Biochemist: The target is a CDGSH iron-sulfur domain-containing protein from Halobacteria: MARLVRHDATGPRKLEEDDIDSEKGNVAICQCGLAETYPFCDGTHRTTRDERADELYVYETDEDDVRARRVVEDVVCSDE

The starting binder is a nanobody, numbered sequentially along its chain: QVQLVESGGGLVQPGGSLRLSCAASRSLDIFIYIGWYRQAPGKERESVASHLSNGRLYYADSVKGRFTISRDNAKNTVYLQMNSLKPEDTAVYYCTTEERGYFEDSWGQGTQVTVSS

In silico complex, binder last:
């Protein structure tokens, strides 16, 4: 499975002790690339569990807070 | 452990409505994810509606515009409002959650929804 993700950050996120859950002793890092709280998990990975292995996906969210997904048929790159 | 109890299923005519409830034994705030899956006979279990901890919602294309997920934090309860029901909505509906920090799924026992003339 694969998905296109837009990142607008140009630098790293530094993790501090306060980022670690004091009760559970861990911090959950987004591996799907789609979290709104990136780099921290917010449950968005649930929307990727039914992706097909040989497809490329793009995810968007409309004004009603509904997450939508489309299959990418082609990617066209400019020389610029 | 988190216990989930679904209710509100039943037999309904096409075009009818049902409201499913899922009562959780813990505060809903501990969950990174709360949602509904369904499984029709001979088919794989599929996600129907999701309520993420960031407030975003997800619906399967087959139910978008007809089903609405919601929650009542004071009652520790999640709802699935199902309108304009079709025979293809016939399935066992499961409430499921994923807890923060552990990321293990919890599942209810399911409630049968049958849409038939």
């Amino acid at each position: 499975m694969a998905r296109l993700v837009r990142h607008d950050a140009t630098g790293p996120r530094k993790l501090e002790e306060d980022d670690i859950d004091s009760e559970k002793g861990n911090v959950a890092i987004c591996q799907c690339g789609l979290a709104e709280t990136y780099p921290f998990c917010d449950g968005t990975h649930r929307t990727t569990r039914d992706e097909r292995a040989d497809e490329l996906y793009v995810y968007e969210t409309d004004e009603d807070d509904v997450r939508a997904r489309r299959v990418v048929e082609d990617v066209v790159c400019s020389d610029e | 452990q988190v216990q989930l109890v679904e209710s509100g299923g039943g037999l309904v005519q096409p075009g009818g409505s049902l409201r499913l409830s899922c009562a959780a034994s813990r505060s809903l705030d501990i969950f990174i994810y709360i949602g509904w899956y369904r499984q029709a006979p001979g088919k794989e279990r599929e996600s129907v509606a999701s309520h993420l901890s960031n407030g975003r919602l997800y619906y399967a294309d087959s139910v978008k515009g007809r089903f609405t997920i919601s929650r009542d934090n004071a009652k520790n309860t999640v709802y699935l409002q199902m309108n304009s029901l079709k025979p293809e909505d016939t399935a066992v509906y499961y409430c499921t959650t994923e807890e923060r920090g552990y990321f293990e799924d919890s599942w209810g026992q399911g409630t049968q929804v049958t849409v038939s003339s």

How does it sit?

Structural biologist: CDR1 and CDR2 cover the target's Cys41 to Thr44, with CDR2 extending to the loop around Arg67. CDR3 reaches the target's Lys24 and Asn26 and pairs acidic side chains with its helical Arg46 and Arg49. All structures and outcomes here come from a prediction model, so real binding may differ.

Biochemist: The first round swaps the binder's Tyr58 to Arg in CDR2 and Glu98 to Pro in CDR3. What happens?

Structural biologist: Predicted affinity falls, and no reliable pose emerges. Tyr58 lay against the target's Thr47 and Arg67, while Glu98 bonded to His45 and paired with Arg46 and Arg49. Proline cannot supply that charge, and the new arginine may repel Arg67.

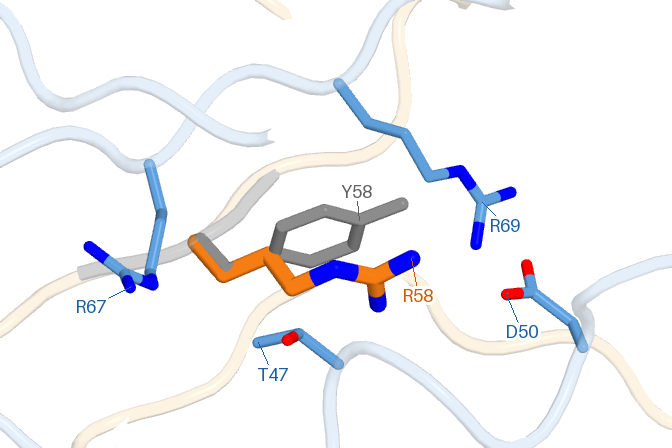
Tyr58 to Arg overlaid on the earlier pose near target Thr47 and Arg67, with old side chains gray, new ones orange and target residues blue. The close-ups each come from a single predicted structure, whose polar contacts are dashed; the discussion ignores those that don't recur across predictions.

Biochemist: What about Ile32 to Leu in CDR1, with Gly101 to Asn in CDR3?

Structural biologist: Predicted affinity rises sharply, making this the parent sequence. Leu32 still rests on the target's Cys41 and Asp42. Asn101 keeps glycine's backbone hydrogen bond to target Asn26, adds one through its amide, and packs against Asp21 and Lys24. That plausibly helps, though neither swap is isolated.

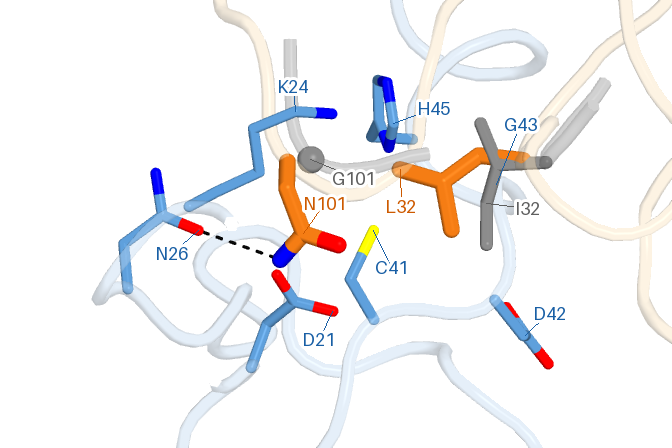
Gly101 to Asn and Ile32 to Leu, with target Lys24, Asn26, Cys41 and Asp42.

Biochemist: And Arg26 to His in CDR1, with Glu98 to Leu and Tyr102 to Val in CDR3?

Structural biologist: They are predicted to impair binding severely, leaving the pose uncertain. Binder Arg26 and Tyr102 only grazed the target, so I suspect Leu98, which offers the target's arginines no charge.

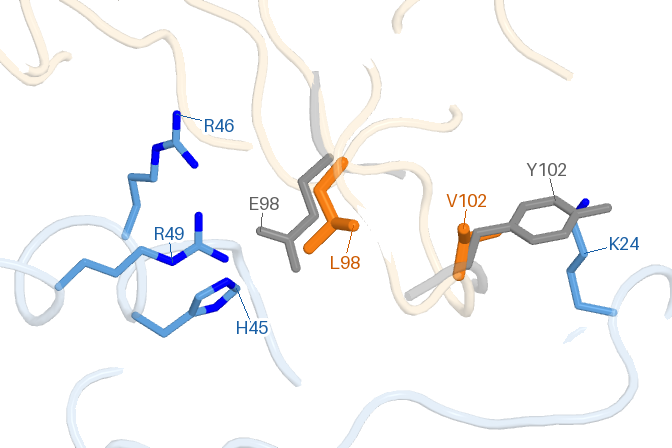
Glu98 to Leu and Tyr102 to Val, with target Lys24, Arg46 and Arg49.

Biochemist: Suppose we take Tyr58 to Gln, Tyr102 to Gln and, in CDR3, Asp105 to Glu?

Structural biologist: Predicted affinity falls steeply. Gln58 loses most of the ring's contact with target Thr47, and Gln102 still only brushes Lys24. Glu105 reaches Arg49 as well as Arg46, so the contacts explain the drop poorly.

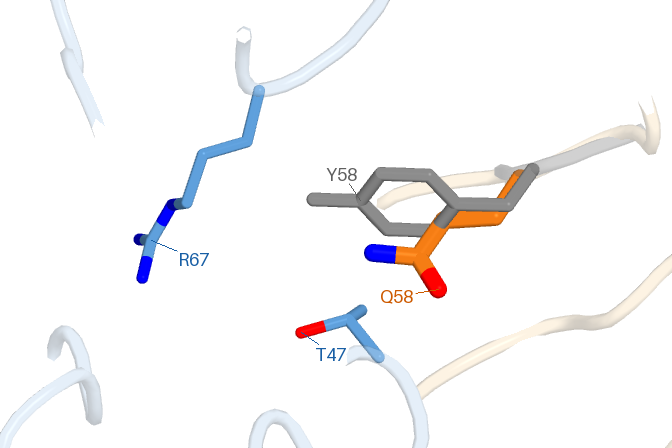
Tyr58 to Gln beside target Thr47 and Arg67.

Biochemist: How do Tyr33 to Thr in CDR1, Arg56 to Asp in CDR2 and Tyr102 to Phe fare?

Structural biologist: That set is predicted to be strongly deleterious, with no dependable pose. Threonine lacks the ring that lay on target Arg46. Arg56 paired with the target's Glu36 and Asp65, which aspartate would probably repel.

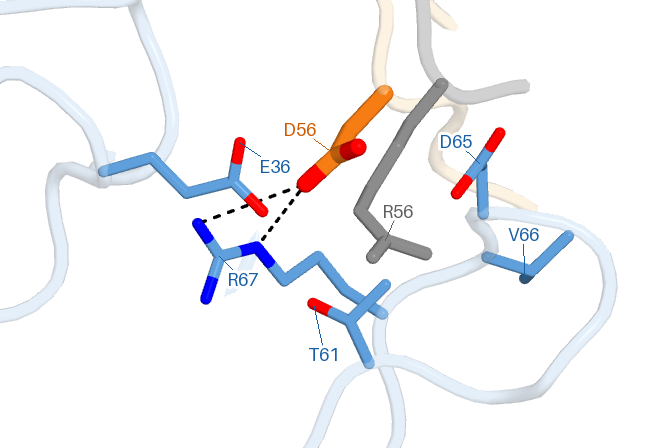
Arg56 to Asp near target Glu36 and Asp65.

Biochemist: Then Tyr33 to Val, Leu52 to Phe in CDR2, and Asn101 to Pro?

Structural biologist: These are predicted to diminish binding greatly, and the placement is unresolved. Tyr33 and Leu52 both touched target Arg46. Proline has neither a side-chain amide nor a backbone NH, so it probably suits the target's Asn26 poorly.

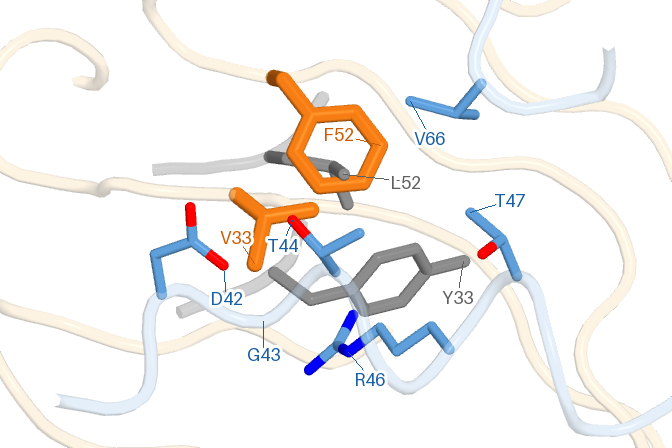
Leu52 to Phe and Tyr33 to Val, with target Gly43 and Arg46.

Biochemist: What if Leu52 to Phe comes with Asn54 to Ser, also in CDR2?

Structural biologist: Predicted affinity falls. Phe52 leaves target Arg46 and spreads onto Thr44, Thr47 and Val66, but Ser54 loses asparagine's hydrogen bonds to Asp42 and Thr44. Serine may be too short.

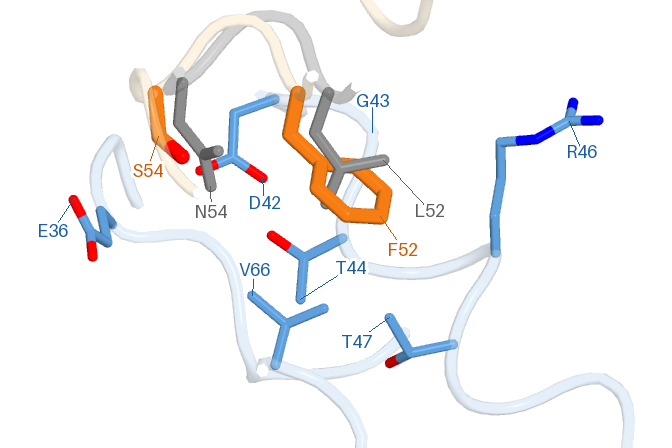
Leu52 to Phe and Asn54 to Ser, with target Asp42, Thr44 and Val66.

Biochemist: And Leu32 to Phe, Glu98 to Leu and Asp105 to Gln?

Structural biologist: The combination is predicted to impair binding badly, without a trustworthy pose. Both acids that faced target Arg46 become neutral, which likely removes an electrostatic anchor.

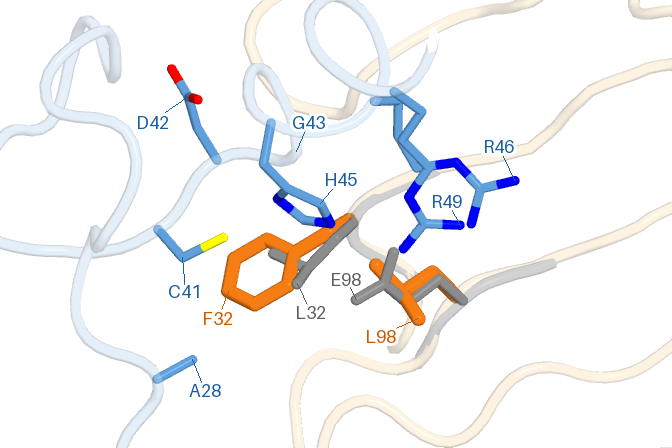
Leu32 to Phe and Glu98 to Leu overlaid on the earlier pose, near target Cys41 and Arg46.

Biochemist: What comes of Leu32 to Ile, Asn101 to Pro and Tyr102 to Asp?

Structural biologist: A large fall in predicted affinity, with the pose in doubt. Isoleucine docked at position 32 in the starting design, so proline disrupting the bonds to target Asn26 seems a likelier cause.

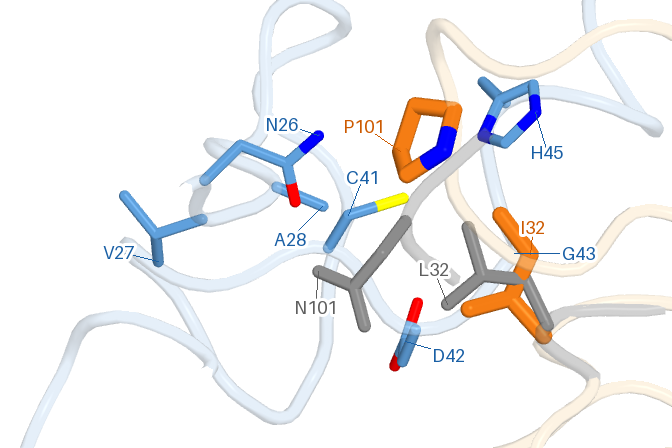
Asn101 to Pro and Leu32 to Ile overlaid on the earlier pose, near target Asn26 and Cys41.

Biochemist: How about Leu28 to Ile in CDR1, with Arg100 to Tyr and Asn101 to Gly in CDR3?

Structural biologist: This round is predicted to be deleterious. Binder position 28 stays off the interface. Tyr100 trades arginine's hydrogen bond to the target's Cys41 backbone for contacts with Lys24, Asn26 and Ala28. Gly101 only skims the target, suggesting that asparagine's grip matters.

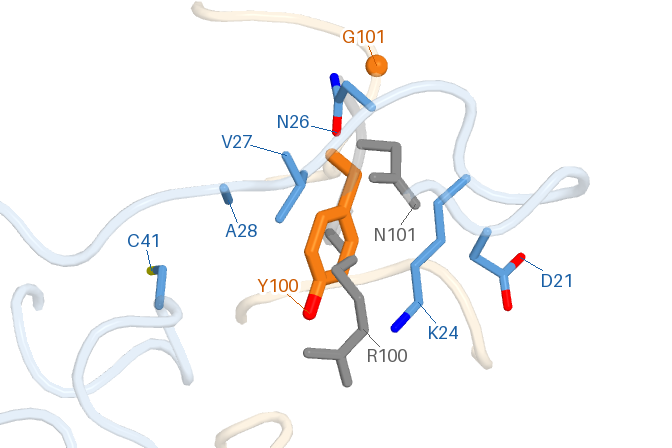
Asn101 to Gly and Arg100 to Tyr, with target Lys24, Asn26 and Ala28.

Biochemist: And Glu98 to Arg, Asn101 to Trp and Tyr102 to Trp?

Structural biologist: Predicted affinity falls heavily, and the model cannot settle on a pose. Arg98 would bring positive charge to the target's Arg46 and Arg49, and the tryptophans may crowd the loop around Lys24.

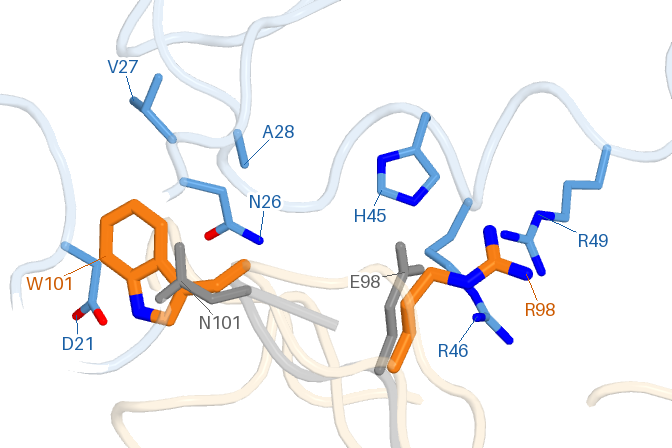
Asn101 to Trp and Glu98 to Arg overlaid on the earlier pose, near target Asn26, Arg46 and Arg49.

Biochemist: What about Ile34 to Leu in CDR1, with Thr97 to Val and Tyr102 to Glu in CDR3?

Structural biologist: They are predicted to improve binding, and all join the parent sequence. Glu102 forms a salt bridge with target Lys24, which tyrosine hardly reached, while the binder's Glu99 loses its own. Positions 34 and 97 make no lasting target contact before or after, but could contribute indirectly.

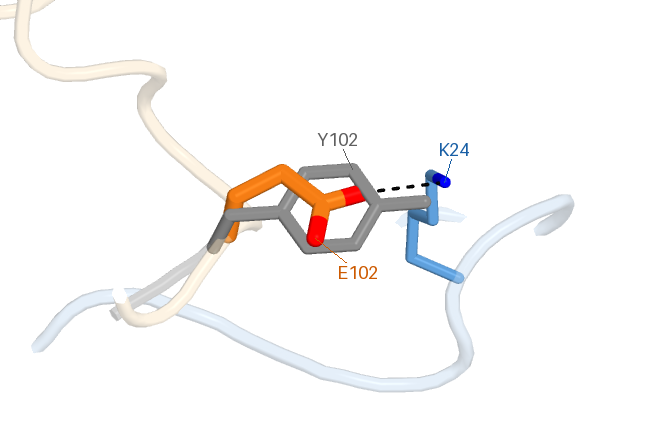
Tyr102 to Glu beside target Lys24.

Biochemist: Next, Leu32 to Phe and Asp105 to Ala?

Structural biologist: The pair is predicted to diminish binding markedly. Ala105 gives up the salt bridges to target Arg46 and Arg49. Phe32 adds contact with Gly43, but binder Asn54 loses Asp42, perhaps displaced by the ring.

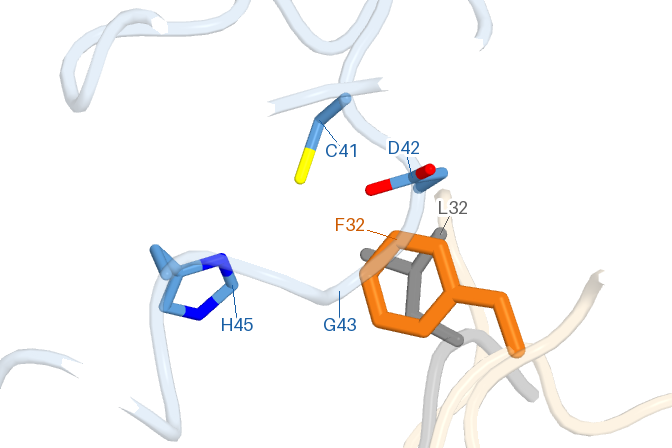
Leu32 to Phe against target Cys41, Asp42 and Gly43.

Biochemist: And Leu52 to Val and Tyr59 to Ile in CDR2, with Glu98 to Asp?

Structural biologist: Predicted affinity falls a long way. Val52 no longer reaches target Arg46 or Val66, and position 59 trades a backbone hydrogen bond to Arg67 for packing on Val66. Asp98 keeps His45 and Arg46 but misses Arg49, so length may matter alongside charge.

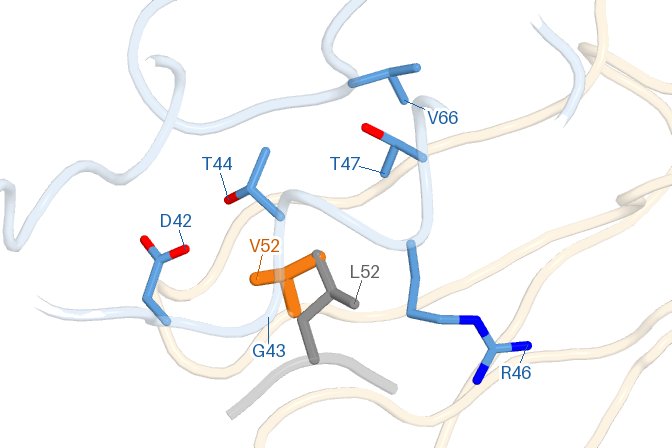
Leu52 to Val near target Gly43, Arg46 and Val66.

Biochemist: What do Leu32 to Ile and Tyr33 to Arg do?

Structural biologist: They are predicted to be highly deleterious, and the nanobody docks differently. Ile32 leaves the target's Cys41 and Asp42, while Arg33 ends up by the like-charged Lys24. Repulsion from Arg46, tyrosine's former partner, may drive the move.

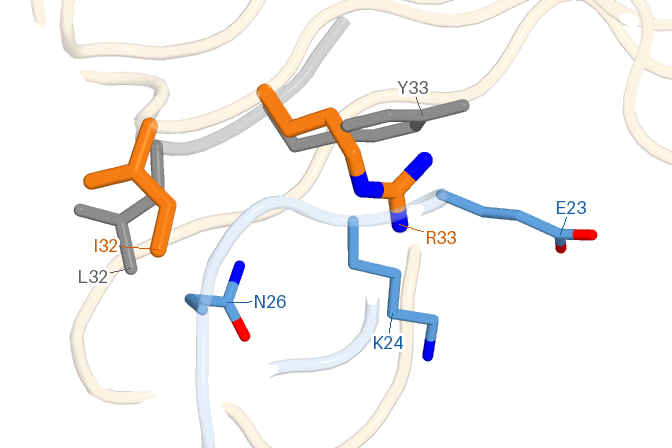
Leu32 to Ile and Tyr33 to Arg near target Lys24 and Asn26, with the old binder overlaid on the new pose.

Biochemist: Then Leu32 to Ile, Asn54 to Ser and Glu102 to Asp?

Structural biologist: Together they are predicted to impair binding greatly. Asp102 preserves the bridge to target Lys24, but Ile32 slips off Cys41 and Ser54 again loses the bonds to Asp42 and Thr44. Binder Glu98 also loses Arg49.

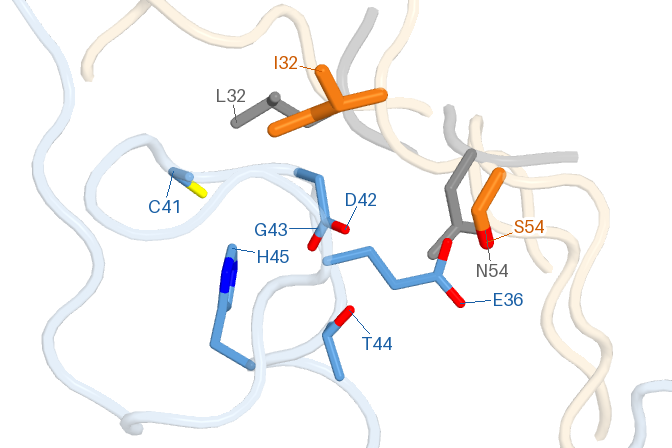
Leu32 to Ile and Asn54 to Ser, with target Cys41, Asp42 and Thr44.

Biochemist: How about Asp29 to Ser in CDR1, with Arg56 to Gly and Tyr58 to Gly?

Structural biologist: These are predicted to boost binding, giving a new parent sequence. Position 29 stays off the interface. The glycines surrender Arg56's bridge to target Glu36 and Tyr58's packing on Thr47, Val66 and Arg67. However, binder Ser47 in the framework and Ser50 in CDR2 now hydrogen-bond to Arg67, and Leu57 pairs backbones with Val66. Removing bulk may let that target loop settle in.

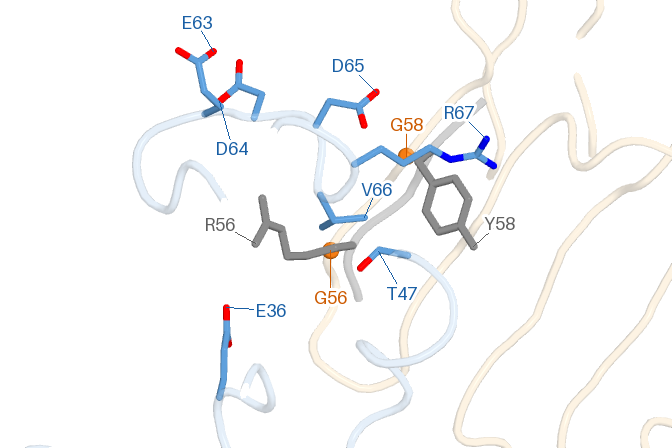
Tyr58 to Gly and Arg56 to Gly, with target Glu36, Val66 and Arg67.

Biochemist: And Leu52 to Val, Gly58 to Ser and Asn101 to Trp?

Structural biologist: Predicted affinity falls. Val52 loses target Thr44 and Val66, and Trp101 packs well but keeps only the backbone bond to Asn26. Ser58 makes little contact, and the binder's Ser47 and Ser50 release Arg67.

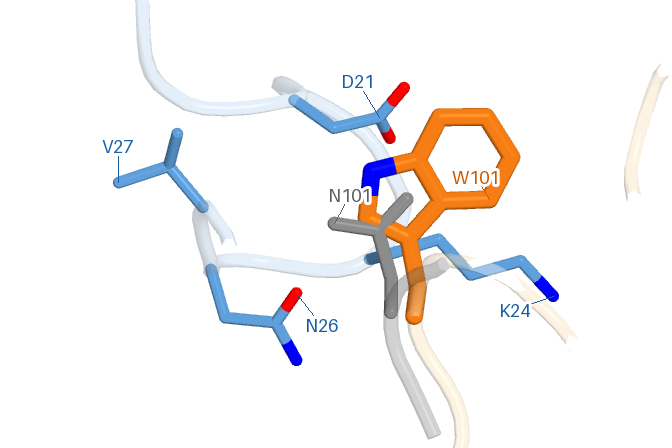
Asn101 to Trp beside target Asp21, Lys24 and Asn26.

Biochemist: What about Gly56 to Trp and Tyr59 to His?

Structural biologist: That is predicted to diminish binding. Trp56 lies on target Arg67, perhaps drawing it from binder Ser47 and Ser50, whose bonds vanish. Position 59 loses its backbone bond to target Asp65, and framework Tyr37 its bond to Arg46.

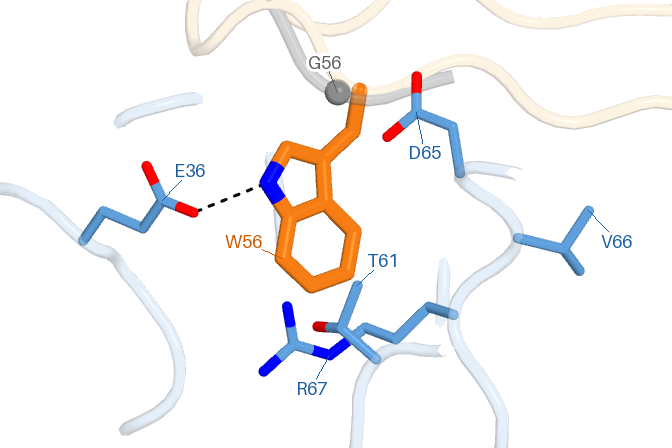
Gly56 to Trp near target Val66 and Arg67.

Biochemist: Which design comes out best, and what does this target want?

Structural biologist: The parent sequence from the glycine round, with a confidently modelled interface and predicted affinity far above the start: QVQLVESGGGLVQPGGSLRLSCAASRSLSIFLYLGWYRQAPGKERESVASHLSNGGLGYADSVKGRFTISRDNAKNTVYLQMNSLKPEDTAVYYCTVEERNEFEDSWGQGTQVTVSS

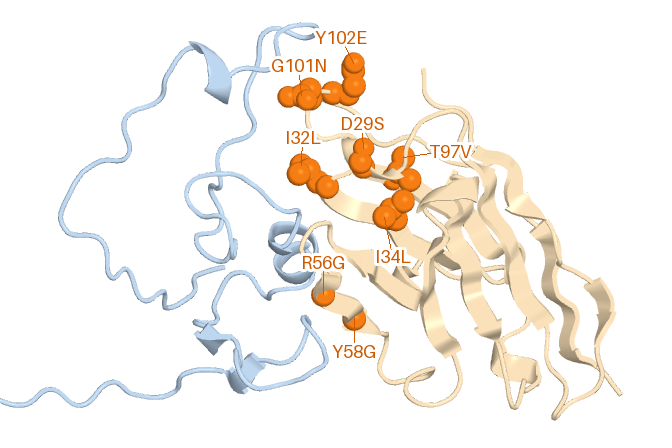
The final complex, with the target pale blue, the binder pale orange and side chains changed from the start as orange spheres.

It carries Ser29, Leu32, Leu34, Gly56, Gly58, Val97, Asn101 and Glu102. Since swaps came in groups, individual roles are inferred.

The predictions favor acids at binder positions 98 and 105, specifically Glu98 and Asp105, against target Arg46 and Arg49, with Tyr33's ring alongside. They favor leucines at 32 and 52 over the target's Cys41 to Thr44 stretch, asparagines at 54 and 101 bonding to Asp42, Thr44 and Asn26, and glutamate at 102 facing Lys24. Glycines at 56 and 58 appear to leave room for backbone pairing and serine bonds to the Arg67 loop.

They disfavor neutralizing those acids, placing positive charge near Arg46, shortening Leu52 or Asn54, putting proline at 101, and restoring bulk at 56 once the glycines are in place.